# Designing a minibinder against a leafhopper peptidoglycan-recognition protein

The target was peptidoglycan-recognition protein 3-like isoform X1 from Macrosteles quadrilineatus, possibly just one domain of it. Its site combined a helical face, neighbouring strands and several loops, with both hydrophobic and charged side chains on offer.

Target sequence: MVIDLNRPFEILPLKLVPRAEWGAQAATSRERYKEYPIRWVVVRFTESEECFSKEECSKVLQRLQREQMEQGLTDIKHNFMVGGDWSVYEGRGWKYKAGDPLTPDVEGVCLDVGYIGPSPQIRQINYPSIEMKNAYHRILEFGVNHGLVDRNFNTDSEFSSDRIHAILDPYLVSDVLKGDD

Starting binder, 65 residues: MRPRSPEQIEIVLDLLDGLNELGLVSMDDMEAYDAAFIALGADDDESFRRAADRYRRRIEEARRQ

Predicted complex (target, then binder):
Amino acid sequence: MVIDLNRPFEILPLKLVPRAEWGAQAATSRERYKEYPIRWVVVRFTESEECFSKEECSKVLQRLQREQMEQGLTDIKHNFMVGGDWSVYEGRGWKYKAGDPLTPDVEGVCLDVGYIGPSPQIRQINYPSIEMKNAYHRILEFGVNHGLVDRNFNTDSEFSSDRIHAILDPYLVSDVLKGDD
Amino acid sequence: MRPRSPEQIEIVLDLLDGLNELGLVSMDDMEAYDAAFIALGADDDESFRRAADRYRRRIEEARRQ
Repeated sequence: MVIDLNRPFEILPLKLVPRAEWGAQAATSRERYKEYPIRWVVVRFTESEECFSKEECSKVLQRLQREQMEQGLTDIKHNFMVGGDWSVYEGRGWKYKAGDPLTPDVEGVCLDVGYIGPSPQIRQINYPSIEMKNAYHRILEFGVNHGLVDRNFNTDSEFSSDRIHAILDPYLVSDVLKGDD
Repeated sequence: MRPRSPEQIEIVLDLLDGLNELGLVSMDDMEAYDAAFIALGADDDESFRRAADRYRRRIEEARRQ
């Protein structure tokens, strides 16, 4: 399947929900990435309930942000979050370092994407959905195509689609990312 | 995709901020969002700069309205 730029889209990558739309509170401080491309991508689960609409996901994200900031983080910890409604929610975005990306070998310089929902050990069947994985892959495609993420990024998660480790070609990136399910 | 210089990265980040200010990253303006980001992903420096200049001008014009 090829993305047709002349068609109206109901599908990602165009379903970005900005912080204001999901009701984020302001970060207490922010630290920019010092260099690009980002060489590590980590995928985490928020370990929360699932959500299947902007209203539901917004409520979950507002609670998660409050809890994480009460625990000492300066903002919600993820750069982007993916809901069961297939939307991409803006966390710290492209400019600011993730809150707690503990990967021993990368000095805390990771892009952190959080699937909104329970641990996959608890929720195993059809989870995360192909649509959620597609949303995550579109974040990567955008990042790689714009020089924000290294096309040969490293990862520590089976949910980071490490099966696409081949060197990405701009003309082939969407086919590889779309087909990797 | 070729590496971008630090200056090019700052241009990308500034344009993303500008497009967000104009609401061009919302679902209501999906075509403009796609076109802007695909053009900024151009493979060579000349194509990148032309795309960046085009979208910078669009952002500045929109800010005046």

All structures and changes in binding described here were computed, and none was checked by experiment.

Initially, the binder's first helix rested Ile9, Leu13 and Leu16 on a largely hydrophobic patch that included target Tyr36, Trp94, Phe142 and Leu148. Binder Glu10 and Asp17 formed salt bridges with target Arg32 and Lys95, respectively. In the second helix, Phe37 lay against target Phe142 and His146, with its backbone hydrogen-bonded to the histidine.

## The first helix and binder position 37

With p.Glu10Thr + p.Phe37Tyr, the binder was predicted to bind less tightly than the starting design. The mutant could not be placed reliably, so its contacts were unknown. Threonine lacks the charge that paired with target Arg32, and tyrosine added a hydroxyl to an interface ring. Either could have been responsible.

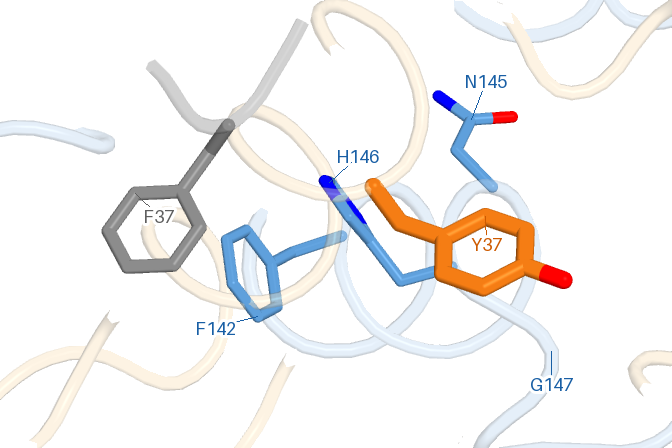
Binder p.Phe37Tyr, overlaid on the earlier pose near target Phe142 and His146, with the old side chain gray, the new one orange and target residues blue. Dashes in these pictures mark polar contacts in a single prediction; the discussion ignores those that don't recur across predictions.

Adding p.Ile9Val made about no difference to predicted binding, and it was not kept. Ile9 had touched target Tyr36, Gly147 and Leu148. Valine is similarly hydrophobic and only one carbon smaller, but an uncertain pose left it unclear whether those contacts survived.

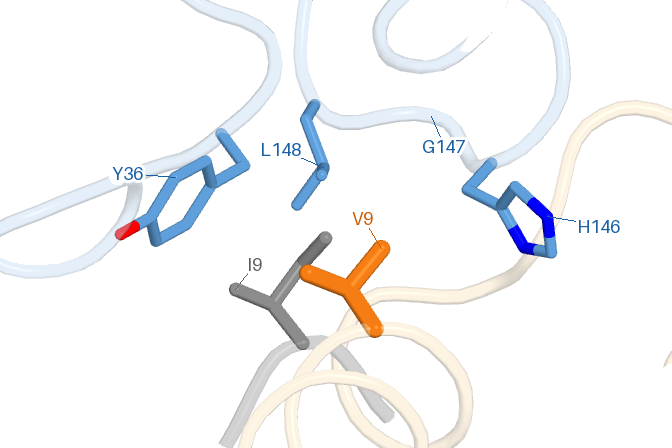
Binder p.Ile9Val near target Tyr36, Gly147 and Leu148.

As a result of p.Asp17Asn + p.Phe37Ile, predicted affinity was lost. No dependable pose emerged. Asparagine removed the charge facing target Lys95, while isoleucine replaced the flat ring against Phe142 and His146 with a branched chain.

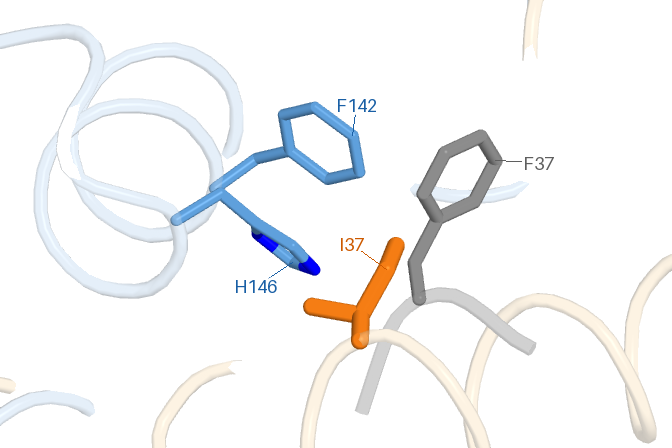
Binder p.Phe37Ile, overlaid on the earlier pose near target Phe142 and His146.

The modelled outcome of p.Asp17Gln + p.Phe37Met was also a loss, again without a trustworthy pose. A longer amide still could not form a salt bridge, and flexible methionine offered no aromatic face. Which mattered more was unresolved, and the starting sequence remained the best design so far.

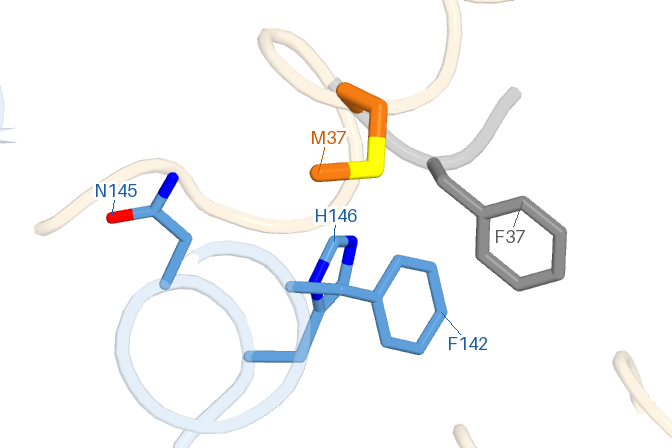
Binder p.Phe37Met, overlaid on the earlier pose near target Phe142, Asn145 and His146.

## The connecting loop and second helix

Under p.Leu24Pro + p.Leu40Ser, interaction with the target was predicted to be favoured, and both mutations were carried forward. Neither leucine had made a steady contact, nor did Ser40, but Pro24 settled against target Pro18 and Glu21.

The pose shifted, and binder Val25 and Met27 gained backbone-to-backbone hydrogen bonds with target Leu16 and Leu14, respectively. Binder Arg4 also bonded to the backbone of target Asn145. Proline may have stiffened the loop into a suitable shape, although its effect was not separated from the serine's.

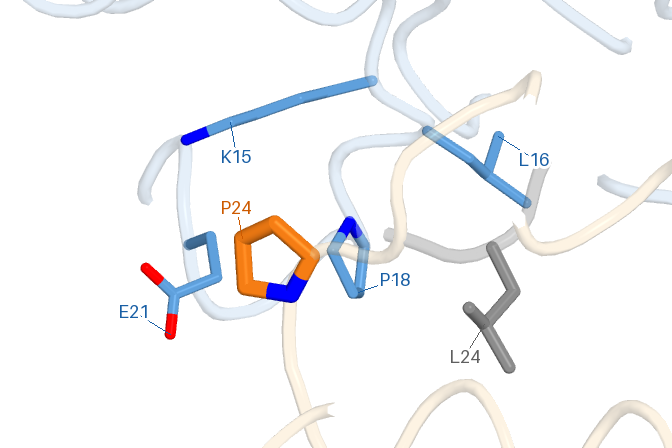
Binder p.Leu24Pro near target Leu16, Pro18 and Glu21, with the old binder overlaid on the new pose.

With p.Pro24Gln + p.Phe37Tyr, modelled binding was weaker than for the best design so far, and the pose became uncertain. Glutamine gave up the rigid ring that had met target Pro18 and Glu21. Phe37 had no steady contact in the parent, which cast suspicion on the loop mutation without clearing the tyrosine.

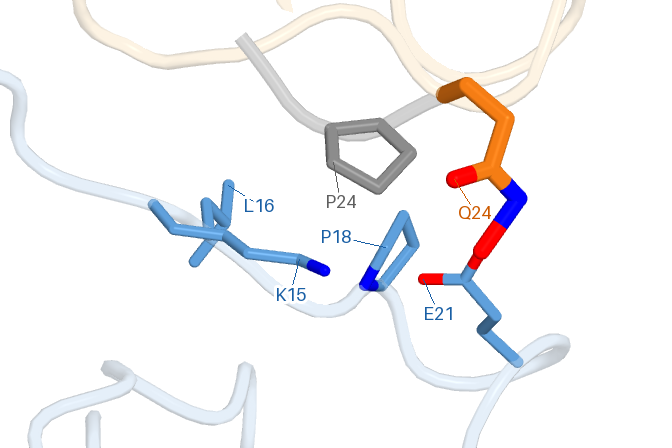
Binder p.Pro24Gln near target Pro18 and Glu21.

Adding p.Glu31Arg made predicted binding tighter, and it was retained. Glu31 had paired with target Arg138 while sitting close to the like-charged Glu141. Arginine reversed this arrangement, lying against Glu141 in a salt bridge while approaching the positive Arg138.

Binder Pro24 and Met27 also gained contact with target Lys15, and Met27 with Leu16, while Arg4 let go of His146. The exchange probably paid off in part because binder Asp28 could supply Arg138 with an acidic partner.

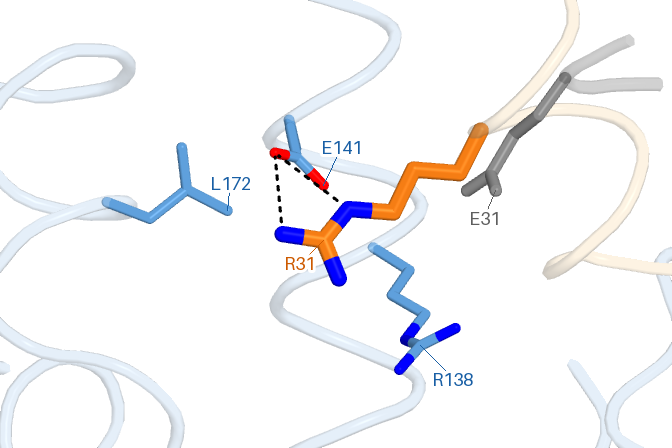
Binder p.Glu31Arg near target Arg138 and Glu141.

As a result of p.Met27Trp + p.Asp34Gln, computed affinity fell. Met27 had nestled among target Leu14, Lys15, Leu16, Arg138 and Ile139. Tryptophan kept only Leu14 and Arg138 and lost the backbone hydrogen bond, perhaps because its rigid bulk fitted poorly.

Gln34 still touched target His146, but lacked the aspartate's hydrogen bond to it and its contact with Phe142. The salt bridge from binder Asp28 to target Arg138 disappeared too.

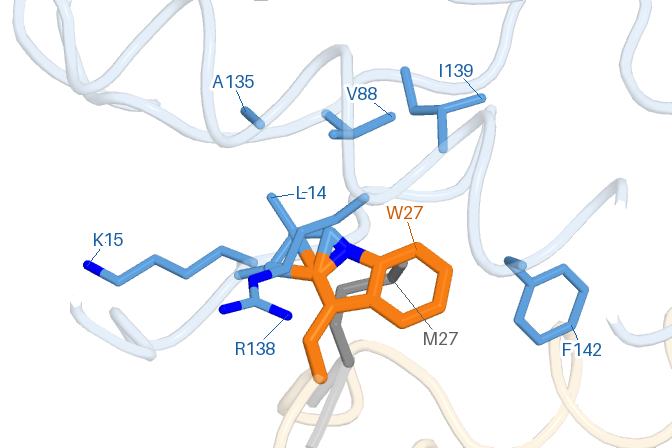
Binder p.Met27Trp near target Leu14, Lys15, Arg138 and Ile139.

## The hydrophobic face and loop edge

The predicted outcome of p.Ile9Phe + p.Gly23Phe was a large loss, with no reliable pose. Ile9 had fitted against target Tyr36 and Leu148, whereas Gly23 only grazed Leu16, Pro18 and Glu21. A ring might have crowded either spot, and replacing glycine could have strained the loop.

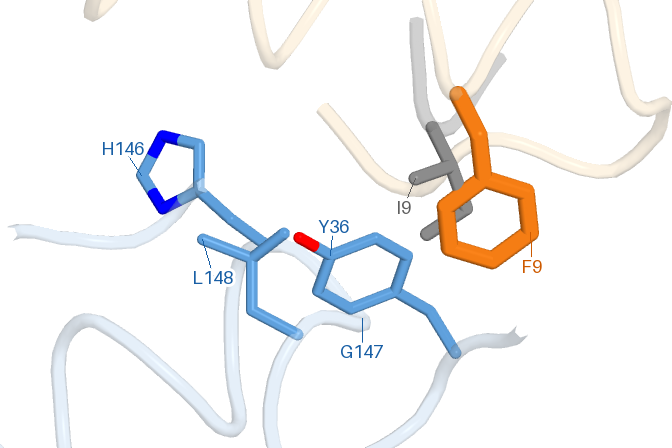
Binder p.Ile9Phe near target Tyr36 and Leu148.

Under p.Val12Pro + p.Ile38Val, modelled interaction was strongly disfavoured, and the binder's placement was doubtful. Val12 had touched target His146 and Leu148, and Ile38 had touched Asn145. Proline lacks the backbone NH needed within a helix, making it the likelier culprit, though the shorter Val38 may have contributed.

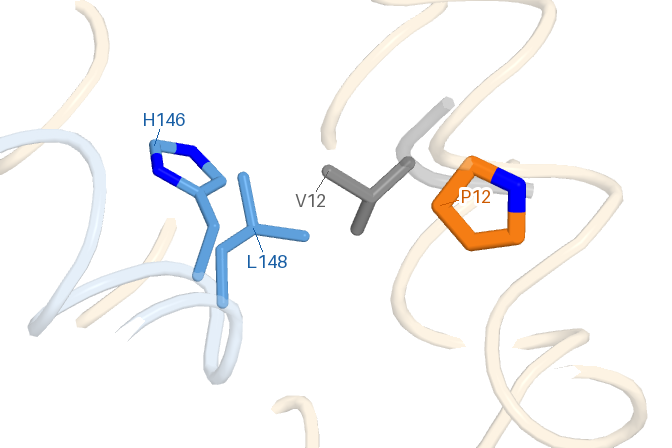
Binder p.Val12Pro near target His146 and Leu148.

With p.Val25Leu + p.Phe37Gln, the binder appeared in the model to bind less tightly. Leu25 merely brushed target Leu16, losing valine's backbone hydrogen bond, and binder Pro24 and Met27 lost contacts along the same strand. Gln37 did not maintain the contact that Phe37 then had with target His146. Valine's preference for an extended backbone may have suited the loop better.

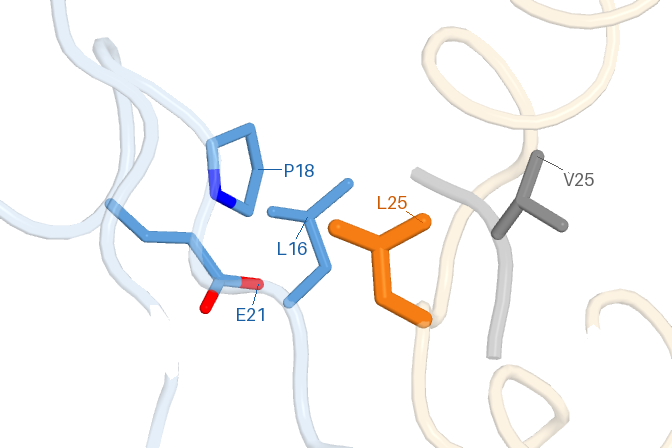
Binder p.Val25Leu near target Leu16, Pro18 and Glu21, with the old binder overlaid on the new pose.

Adding p.Leu16Ser + p.Asp28Gln weakened predicted binding. Binder Leu16 had covered target Trp94 and Phe142, but small, polar serine hardly reached Trp94. Gln28 exchanged the Arg138 salt bridge for glancing contacts with target Glu10 and Ile11. Binder Val25 also lost its backbone bond, so the damage seemed to spread beyond the mutated positions.

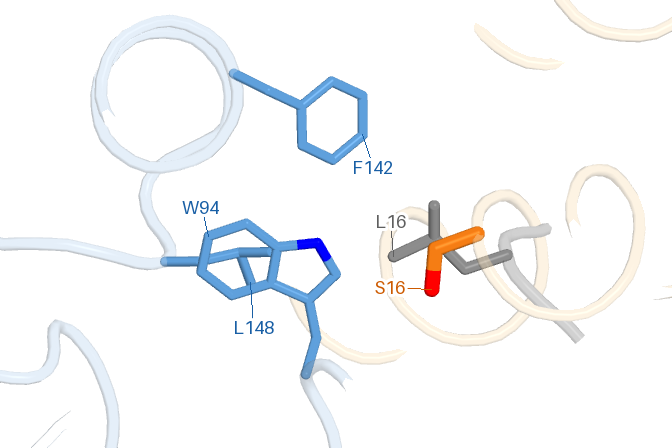
Binder p.Leu16Ser near target Trp94, Phe142 and Leu148.

## Around target Arg138 and His146

As a result of p.Met27Asp + p.Asp34Asn, predicted affinity dropped. Asp27 only skimmed target Lys15, giving up methionine's packing and backbone bond. Asn34 lost the hydrogen bond to target His146 and barely met it or Phe142. The pose shifted, and binder Pro24 came away from target Lys15, Pro18 and Glu21.

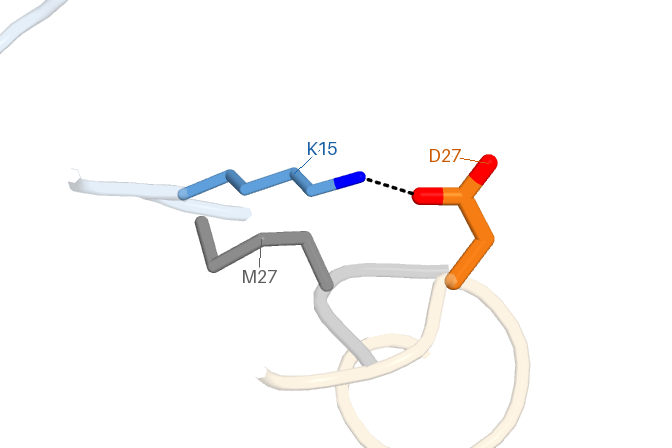
Binder p.Met27Asp near target Lys15, with the old binder overlaid on the new pose.

The computed outcome of p.Met27Glu + p.Tyr33Phe was a large improvement, and both mutations were kept. Glu27 preserved the backbone bond to target Leu14 and formed a salt bridge with Arg138, while binder Asp28 lost its own. Glutamate's extra carbon may have provided reach that aspartate lacked.

Tyr33 had made no steady contact, whereas Phe33 lay against target Phe142 and His146, plausibly because no hydroxyl needed accommodating. Binder Val25 and Ile38 also gained packing against target Leu16 and His146, respectively. Neither mutation was tested alone, so the credit belonged to the pair.

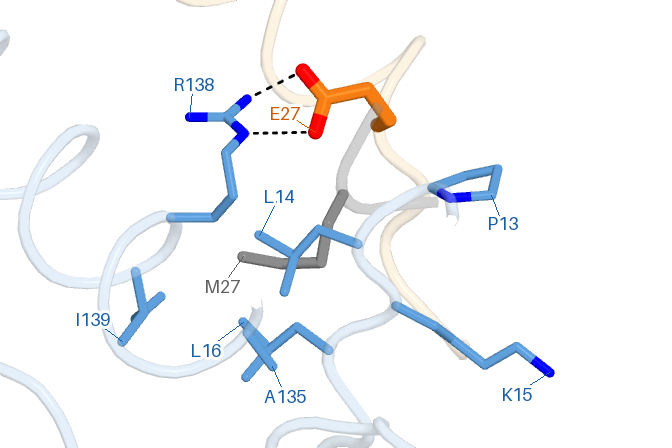
Binder p.Met27Glu near target Leu14, Lys15 and Arg138.

Under p.Val12Leu, predicted interaction was favoured, and the mutation was kept. Val12 had rested on target Leu148, while Leu12 only brushed His146, and binder Pro24 lost contact with target Lys15. The contacts did not explain the gain, though leucine's greater helix propensity might have helped.

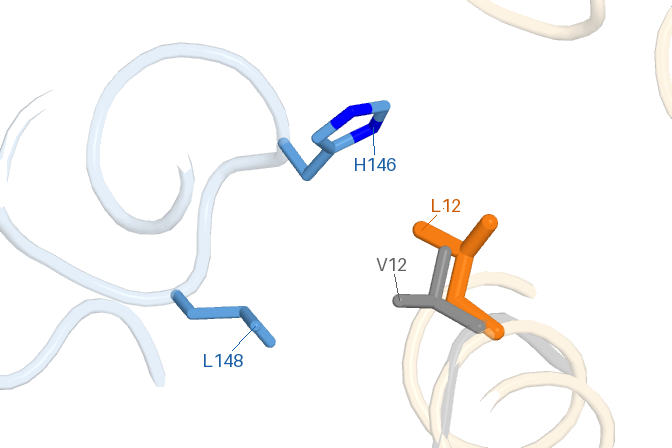
Binder p.Val12Leu near target His146 and Leu148.

## What the target wants from a binder

The best design overall carried p.Val12Leu + p.Leu24Pro + p.Met27Glu + p.Glu31Arg + p.Tyr33Phe + p.Leu40Ser. It was predicted to bind far better than the start, with a confidently modelled interface.

Final binder: MRPRSPEQIEILLDLLDGLNELGPVSEDDMRAFDAAFIASGADDDESFRRAADRYRRRIEEARRQ

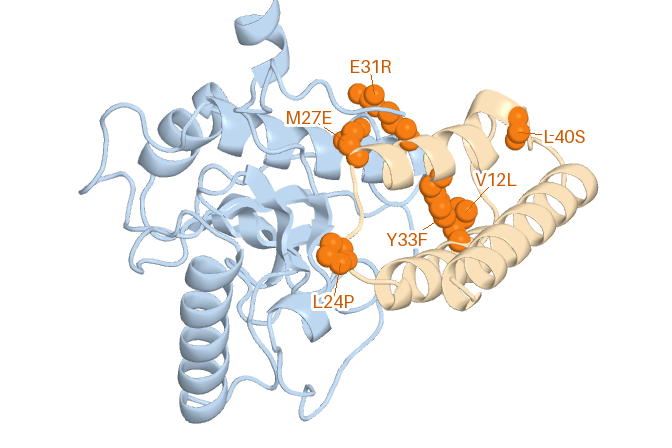
The whole final complex, with the target pale blue, the binder pale orange and side chains that differ from the start as orange spheres.

The predictions favoured aliphatic side chains at binder positions 9, 13 and 16, covering target Tyr36, Trp94, Phe142 and Leu148. Beside them, acidic Glu10 and Asp17 met target Arg32 and Lys95, and Asn20 hydrogen-bonded to target Glu90. In the loop, they favoured rigid Pro24 and branched Val25, with the backbones of Val25 and Glu27 bonded to target Leu16 and Leu14.

On the second helix, the preferred arrangement put acidic Glu27 and Asp34 against target Arg138, and hydrophobic Met30, Phe33 and Ile38 around target Phe142 and His146. Binder Leu12 and Arg31 each improved predicted binding on their own, although neither was among the main final contacts.

The changes to avoid, all inferred from paired mutants, were proline at binder position 12, bulky rings at 9, 23 or 27, serine at 16, aspartate at 27, neutral replacements for the interface acids, and substitutions of Pro24, Val25 or Phe37.